# Minibinder variants against a HigA family antidote protein

The site on this bacterial HigA family addiction module antidote protein posed a mixed chemical problem. Long, flexible, charged side chains and small polar groups surrounded a tyrosine and a proline, so a binder had to cover nonpolar surface while compensating the polar groups for the water it displaced.

Target sequence: MTTEQLTSIHPGEILLEDFIKQLGVSQYRLCKDISVQPRRINQIVRGERSITAETALRLSRYFGTSDRSWLNLNSL

Starting minibinder, 72 residues: MSVAERLAARNRELARRYLAGEVDGATWLRRADAIMDEFLEFVPLDDPEYDRIYAVMRRTVRRVERVIRARQ

Computed backbone of the complex, before any changes:
Amino acid sequence: MTTEQLTSIHPGEILLEDFIKQLGVSQYRLCKDISVQPRRINQIVRGERSITAETALRLSRYFGTSDRSWLNLNSL
Amino acid sequence: MSVAERLAARNRELARRYLAGEVDGATWLRRADAIMDEFLEFVPLDDPEYDRIYAVMRRTVRRVERVIRARQ
């Protein structure tokens, strides 16, 4: 563990870097497919909005992850 | 011209090219998605034109999608 790695990671950074970019998903297409407003996803990935339970459910179904994965990141 | 205005111009021109038969529907879809993704990545959320320009671009995308479906 280094001091550089002690900072909190916003769930939006995980969504953008580890899922959207890593898997090559169009962010615009994702929003359409899960029926979430693009501004809301944009605010999440920029760290300006938390992930609600409803959005967490839709992300988990889209990416094949558990609902609690996204909600647990909010508490970090 | 702002980033948002440049992206809207590209979006409009791409729609024109599809409607004129210069690009096919699959090419249009791929490129239109890319333009929308650039908007989401590079236009600041506090840009006073964000919502207006996004809405114009989205309406253009939806119009072309309806035309593509009607041609099938």
């Amino acid at each position: 563990m280094t001091t550089e790695q002690l900072t909190s990671i916003h769930p939006g950074e995980i969504l953008l870097e580890d899922f959207i970019k890593q898997l090559g998903v169009s962010q615009y297409r994702l929003c359409k497919d899960i029926s979430v407003q693009p501004r809301r996803i944009n605010q999440i990935v920029r760290g300006e909005r938390s992930i609600t339970a409803e959005t967490a459910l839709r992300l988990s179904r889209y990416f094949g992850t558990s609902d609690r994965s996204w909600l647990n990141l909010n508490s970090l | 011209m702002s980033v948002a205005e440049r992206l809207a111009a590209r979006n409009r021109e791409l729609a024109r090219r599809y409607l004129a038969g210069e690009v096919d529907g699959a090419t249009w879809l791929r490129r239109a998605d890319a333009i929308m993704d650039e908007f989401l990545e590079f236009v600041p959320l506090d840009d006073p034109e964000y919502d207006r320009i996004y809405a114009v671009m989205r309406r253009t995308v939806r119009r072309v999608e309806r035309v593509i479906r009607a041609r099938q």

All structures and binding outcomes here were computed predictions, not measurements. The binder met the target with helix 2, helix 3 and the loop between them. Each trial made one or more replacements in the current lead, the best design up to that point, and was compared with it.

## Helix 2 and the surface around target Y28

Trial 1 combined L29K/L40Y. Binder L29 only grazed target R29, whereas L40 lay against target Q27, Y28 and P38 and hydrogen-bonded through its backbone to N42 and R46. Against the starting design, the pair was predicted to be worse, and it was dropped. The variant could not be placed reliably on the target. Tyrosine may have been too bulky, or lysine repelled by R29, but neither replacement was tested alone.

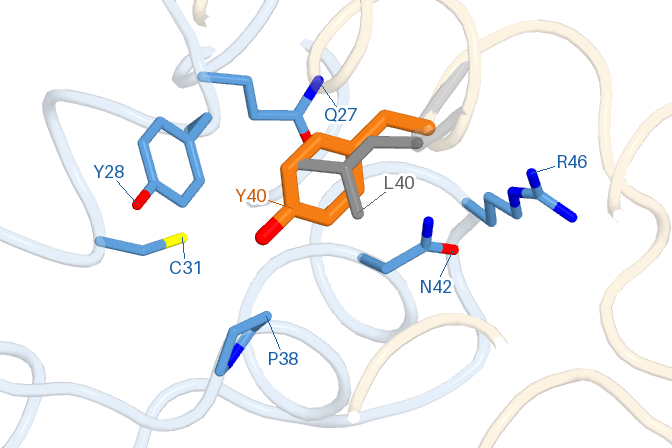
L40Y is shown with the old side chain in gray, the new one in orange, and target Q27, Y28, C31, P38, N42 and R46 in blue. The close-ups each come from a single predicted structure, whose polar contacts are dashed; some don't hold up in repeat predictions, and the text doesn't count them.

Trial 2 made D37I. The binder's aspartate had rested against target S26, hydrogen-bonding to it and to the backbone of Q27 and Y28. Following D37I, the binder was predicted to bind more weakly, and the starting design remained the current lead. No dependable structure of the complex emerged, but an isoleucine side chain cannot accept hydrogen bonds, which probably mattered.

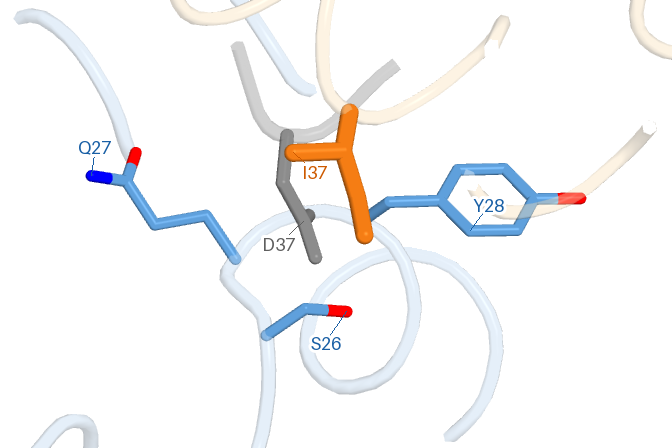
D37I is shown beside target S26, Q27 and Y28.

## Helix 3 opposite target Y28 and K32

Trial 3 reversed a charge with R58E, where the binder's arginine had only brushed target Y28. Introduced into the current lead, R58E produced a predicted gain in binding and was carried forward. The glutamate made marginal contact with target Y28 and K32, and binder V61 settled against Y28. Exchanging a positive charge for a negative one near K32 likely helped, even without a salt bridge.

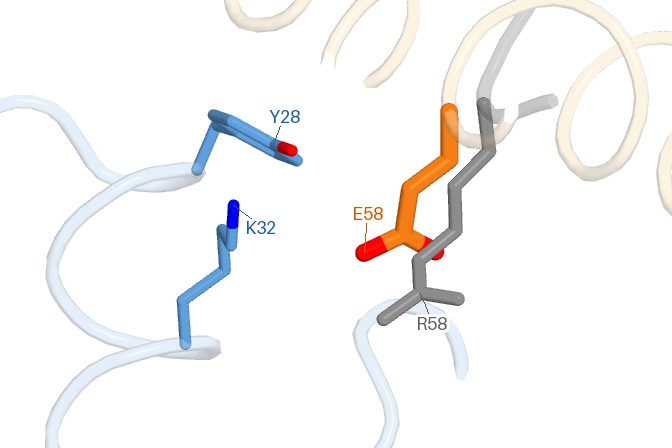
R58E is shown with target Y28 and K32.

Trial 4 paired Y54W/R62D. Binder Y54 leaned on target Y28 and P38, and R62 just reached target K32. Compared with the current lead, the variant was predicted to be better, and both replacements were kept. W54 covered the same target residues with a larger ring system, while D62 formed a salt bridge with K32. Either change, or both, could have supplied the gain.

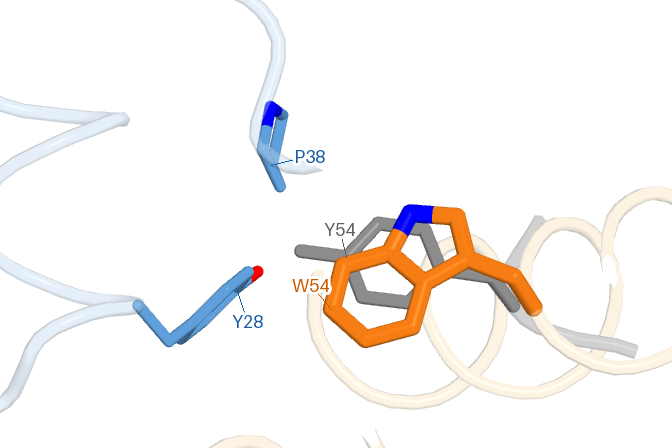
Y54W is shown with target Y28 and P38.

## Helix 2 and the adjoining loop

Trial 5 shortened two leucines with L40A/L45S. Binder L40 contacted target Q27, Y28 and N42, with backbone hydrogen bonds to N42 and R46. L45 lay across target N42, Q43 and R46, its backbone bonded to R39. Following the replacements, predicted binding was about as strong as before, and the current lead was retained.

A40 kept only its backbone bond to R46. S45 kept the bond to R39 and added hydrogen bonds to target R46 and E48. Elsewhere, binder D37 gained contact with target Q27, binder E58 engaged Y28 by packing and a hydrogen bond, and binder E65 lost its salt bridge to K32. The new contacts may have offset the lost leucine packing.

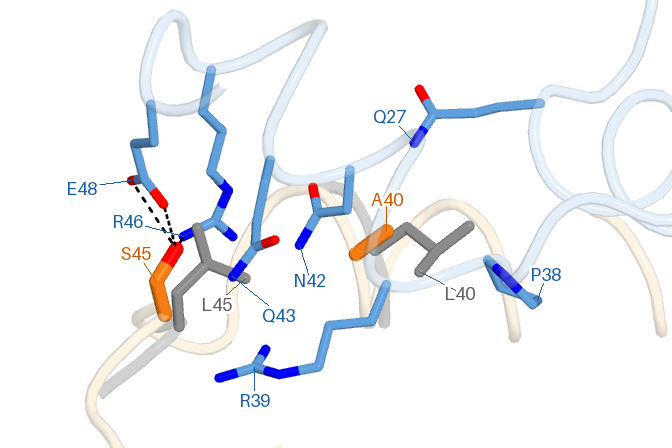
L40A/L45S is shown among target Q27, P38, R39, N42, Q43, R46 and E48.

Trial 6, D37E, lengthened the acid that bonded to target S26 and the backbone of Q27 and Y28. In the current lead, it produced a large loss in predicted binding and was set aside. The glutamate made the same kinds of contact, although binder D33 no longer nestled against target R29. The contacts hardly explained so large a loss; fitting in the extra methylene may have strained the local geometry.

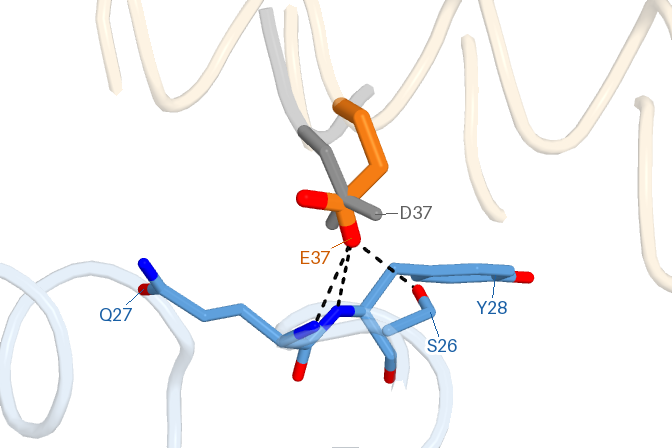
D37E is shown next to target S26, Q27 and Y28.

Trial 7, D33L, replaced a binder aspartate that touched target S26 and formed a salt bridge with R29. Relative to the current lead, the prediction was far worse, so D33 stayed. The leucine contacted target Y28 instead, and binder L40, V61 and E65 lost contacts with target N42, Y28 and K32, respectively. The charge pair with R29 probably helped to position the wider interface.

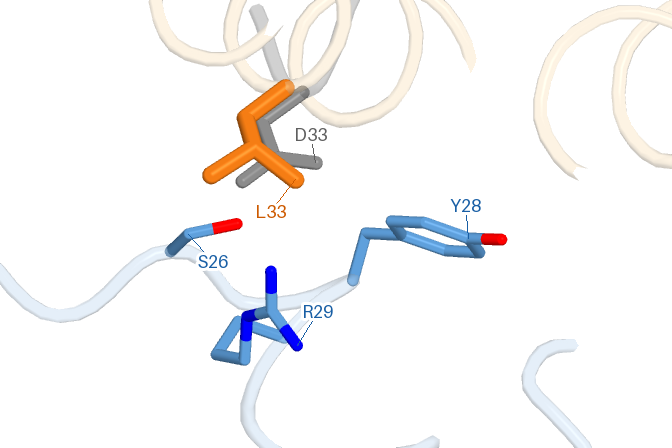
D33L is shown with target S26, Y28 and R29.

Trial 8 made F39V at a helix 2 position with no persistent target contact. Following F39V, the binder was expected to bind far more weakly, and phenylalanine was retained. No reliable bound arrangement was obtained, so contacts offered no explanation. The ring may have supported the binder's own fold, which a smaller residue less suited to helices could not do as well.

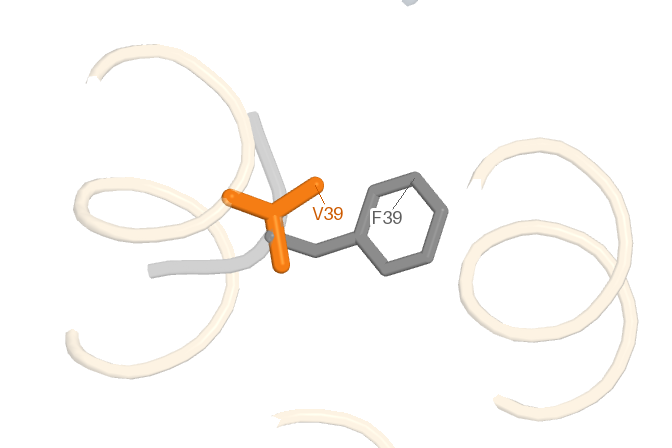
F39V is shown with no target residue near enough to be drawn.

Trial 9 made L45I in the loop, where leucine covered target N42, Q43 and R46 and bonded through its backbone to R39. Introduced into the current lead, it produced a predicted loss in binding and was not kept. Isoleucine preserved that bond but lay against R39 and Q43. Binder L40 shifted its packing from target N42 to P38, and both L40 and V43 lost backbone bonds to target R46. Branching closer to the backbone may have disturbed the loop's hold on that arginine.

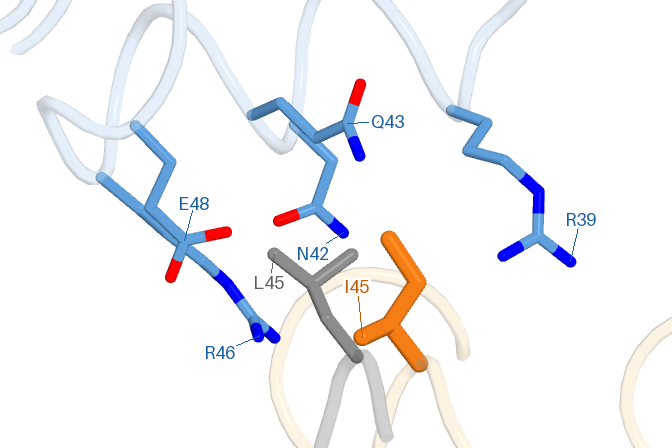
L45I is shown with target R39, N42, Q43, R46 and E48.

Trial 10, L45K, put a lysine in place of the same leucine over target N42, Q43 and R46. The variant ranked worse than the current lead in the prediction and was discarded. K45 came close to target R46, suggesting charge repulsion. Binder V43 lost its backbone bond to R46, binder Y50 lost its packing against target R39, and binder L40 again traded N42 for P38.

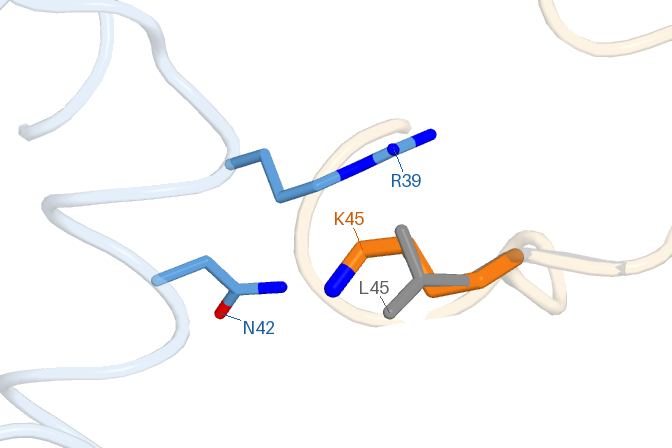
L45K is shown near target R39 and N42, with the old binder superimposed on the new pose.

Trial 11, M36R, replaced a helix 2 methionine that rested on target Y28. Following M36R, modelled binding was far weaker, and methionine stayed. The arginine still reached Y28 but brought its charge near target R29. Binder D33 and V61 lost their packing against R29 and Y28, respectively, and the bridge from binder E65 to target K32 disappeared. Repulsion from R29 was the likely cause.

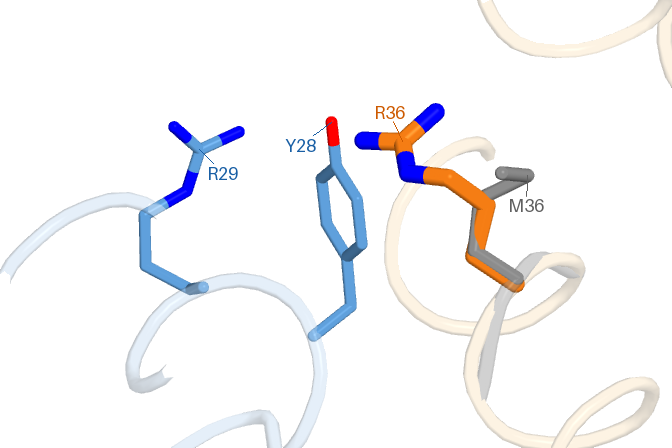
M36R is shown with target Y28 and R29.

## Contacts at target S26 to Y28 and R39 to E48

Trial 12, D37K, reversed the charge of the binder residue bonded to target S26 and the Q27 and Y28 backbone. Placed in the current lead, it produced a large predicted loss in binding and was rejected. The complex could not be modelled with confidence. Lysine donates hydrogen bonds, whereas the target's backbone amides presumably needed an acceptor.

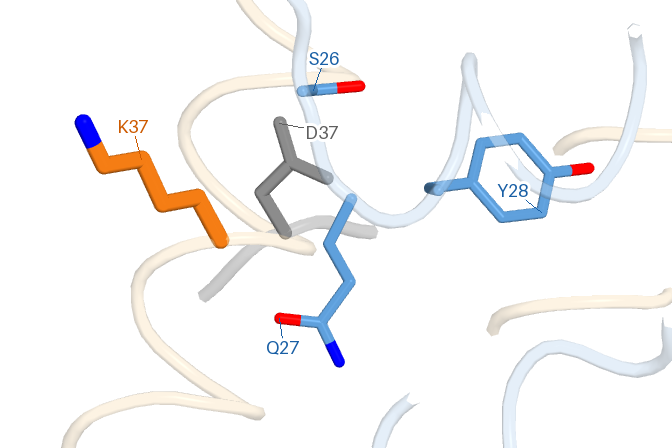
D37K is shown alongside target S26, Q27 and Y28.

Trial 13, D37G, removed the side chain that engaged target S26, Q27 and Y28. Against the current lead, the computed result was far worse, and aspartate was kept. Glycine made no lasting target contact, and binder L40 lost its packing against target N42. The missing hydrogen bonds probably accounted for much of this, perhaps along with a less stable helix.

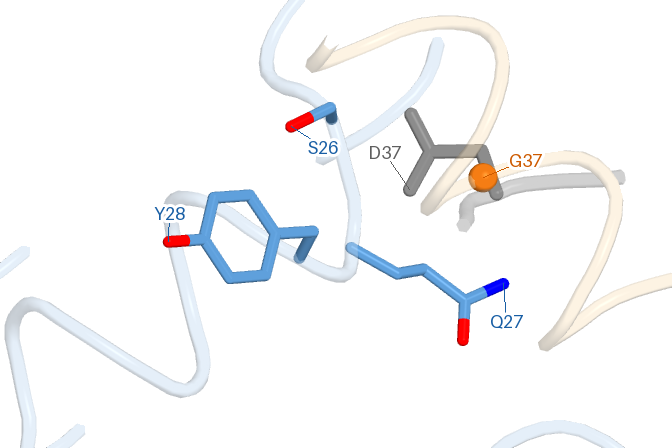
D37G is shown with target S26, Q27 and Y28.

Trial 14, D37T, offered a hydroxyl in place of the carboxylate bonded to those same target residues. Following D37T, the binder was predicted to bind much more weakly, leaving the current lead unchanged. Threonine retained only the bond to the Y28 backbone. Binder L40 gained contact with target P38, while binder D33 lost its packing against R29. A neutral hydroxyl apparently could not reproduce the aspartate's network.

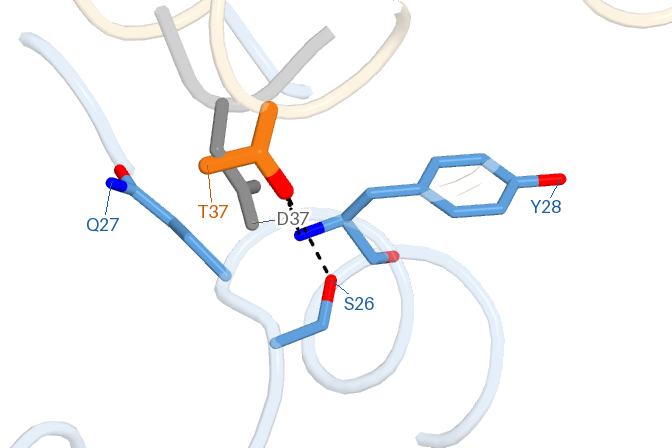
D37T is shown near target S26, Q27 and Y28.

Trial 15, L45R, again replaced the loop leucine that spanned target N42, Q43 and R46. Introduced into the current lead, it produced a loss in modelled binding and was dropped. The arginine formed a salt bridge with target E48 but sat near target R39 and R46. Binder E41 and V43 lost their backbone bonds to R46, and binder E65 its bridge to K32. As with lysine, nearby positive charges seemed to be the obstacle, here outweighing the new salt bridge.

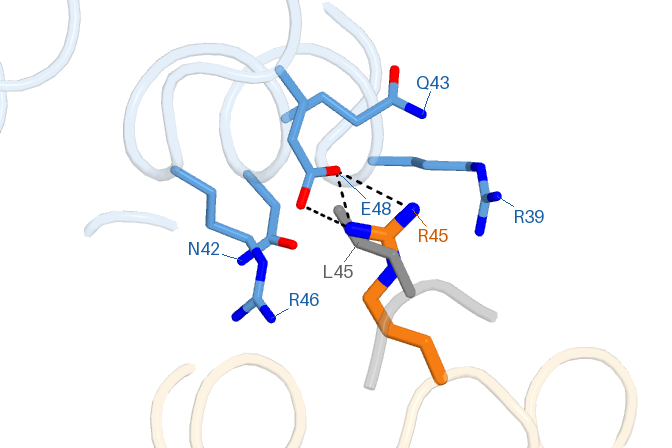
L45R is shown among target R39, N42, Q43, R46 and E48.

Trial 16, D37L, exchanged the aspartate bonded to target S26, Q27 and Y28 for a nonpolar residue of similar shape. The prediction was far worse than for the current lead, which was retained. No trustworthy placement on the target was found. Shape without hydrogen-bonding ability appeared insufficient, in keeping with the isoleucine result.

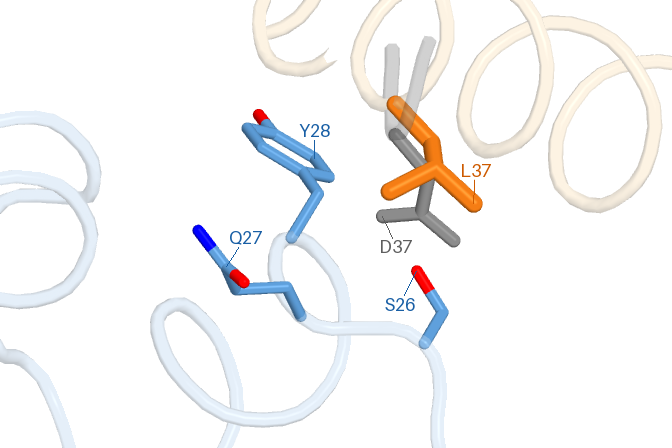
D37L is shown beside target S26, Q27 and Y28.

## The flanks of the loop

Trial 17 made F42L at the end of helix 2, where phenylalanine had only glancing contact with target R46. Following F42L, the binder was predicted to bind more strongly and became the current lead. Leucine was just as peripheral to R46, while target K32 gained a salt bridge with binder E58 and lost that with E65. Local contacts did not explain the gain; a small adjustment between the binder's helices was one possibility.

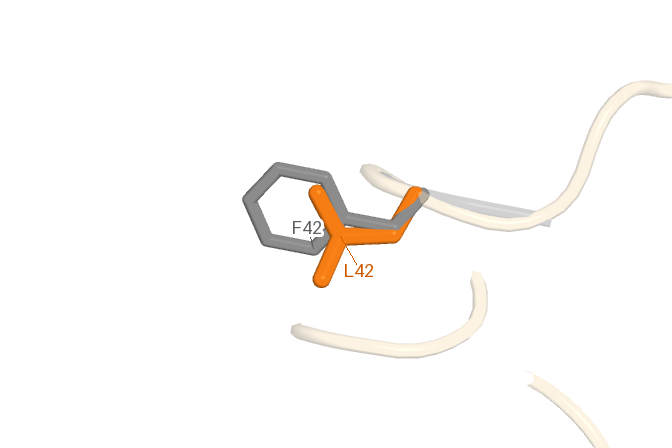
F42L is shown without target residues, none being close enough to draw.

Trial 18, D51A, removed a helix 3 carboxylate that formed a salt bridge with target R39. Introduced into the current lead, it produced a predicted loss in binding and was not adopted. Alanine had no consistent contact with the target, so the missing charge pair was the simplest explanation.

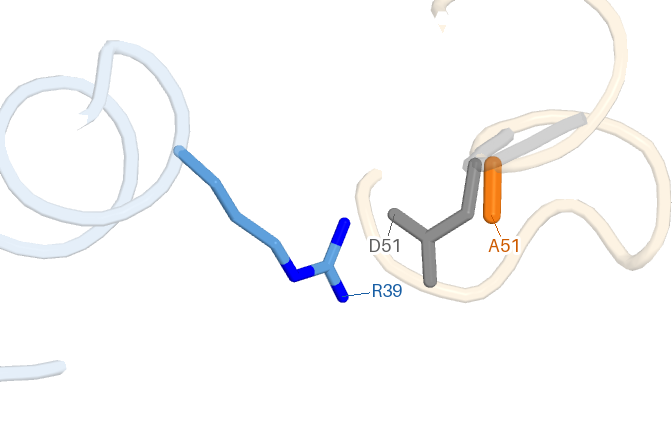
D51A is shown with target R39.

## The interface as a whole

The best design carried F42L/Y54W/R58E/D62 in place of the starting F42, Y54, R58 and R62. It was predicted to bind far better than the starting design, and its interface was modelled with confidence.

Final sequence: MSVAERLAARNRELARRYLAGEVDGATWLRRADAIMDEFLELVPLDDPEYDRIWAVMERTVDRVERVIRARQ

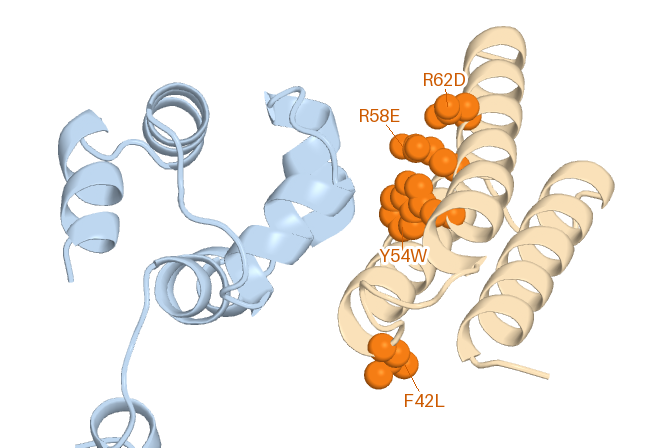
The final complex is shown with the target in pale blue, the binder in pale orange, and side chains that differ from the start as orange spheres.

The predictions favored acidic binder residues facing the target's basic ones, arranged around nonpolar contacts with target Y28. Binder position 37 needed aspartate to engage target S26 and the Q27 and Y28 backbone; every alternative tried fell short, even glutamate. In the final model, binder D33 and E65 paired with target R29, D51 with R39, and E58 and D62 with K32. Binder M36, L40, W54 and V61 surrounded Y28, although the benefit of W54 was never separated from that of D62.

Around the loop, the predictions favored preserving the binder's backbone bonds to target R46, with leucine at positions 42 and 45. Serine at 45 was tolerated in combination with alanine at 40. The changes to avoid were positive charge at binder positions 36, 45 and 58, isoleucine at 45, the L29K/L40Y pair, removal of the acid at 33 or 51, and shrinking F39 to valine, even though that ring made no sustained contact with the target.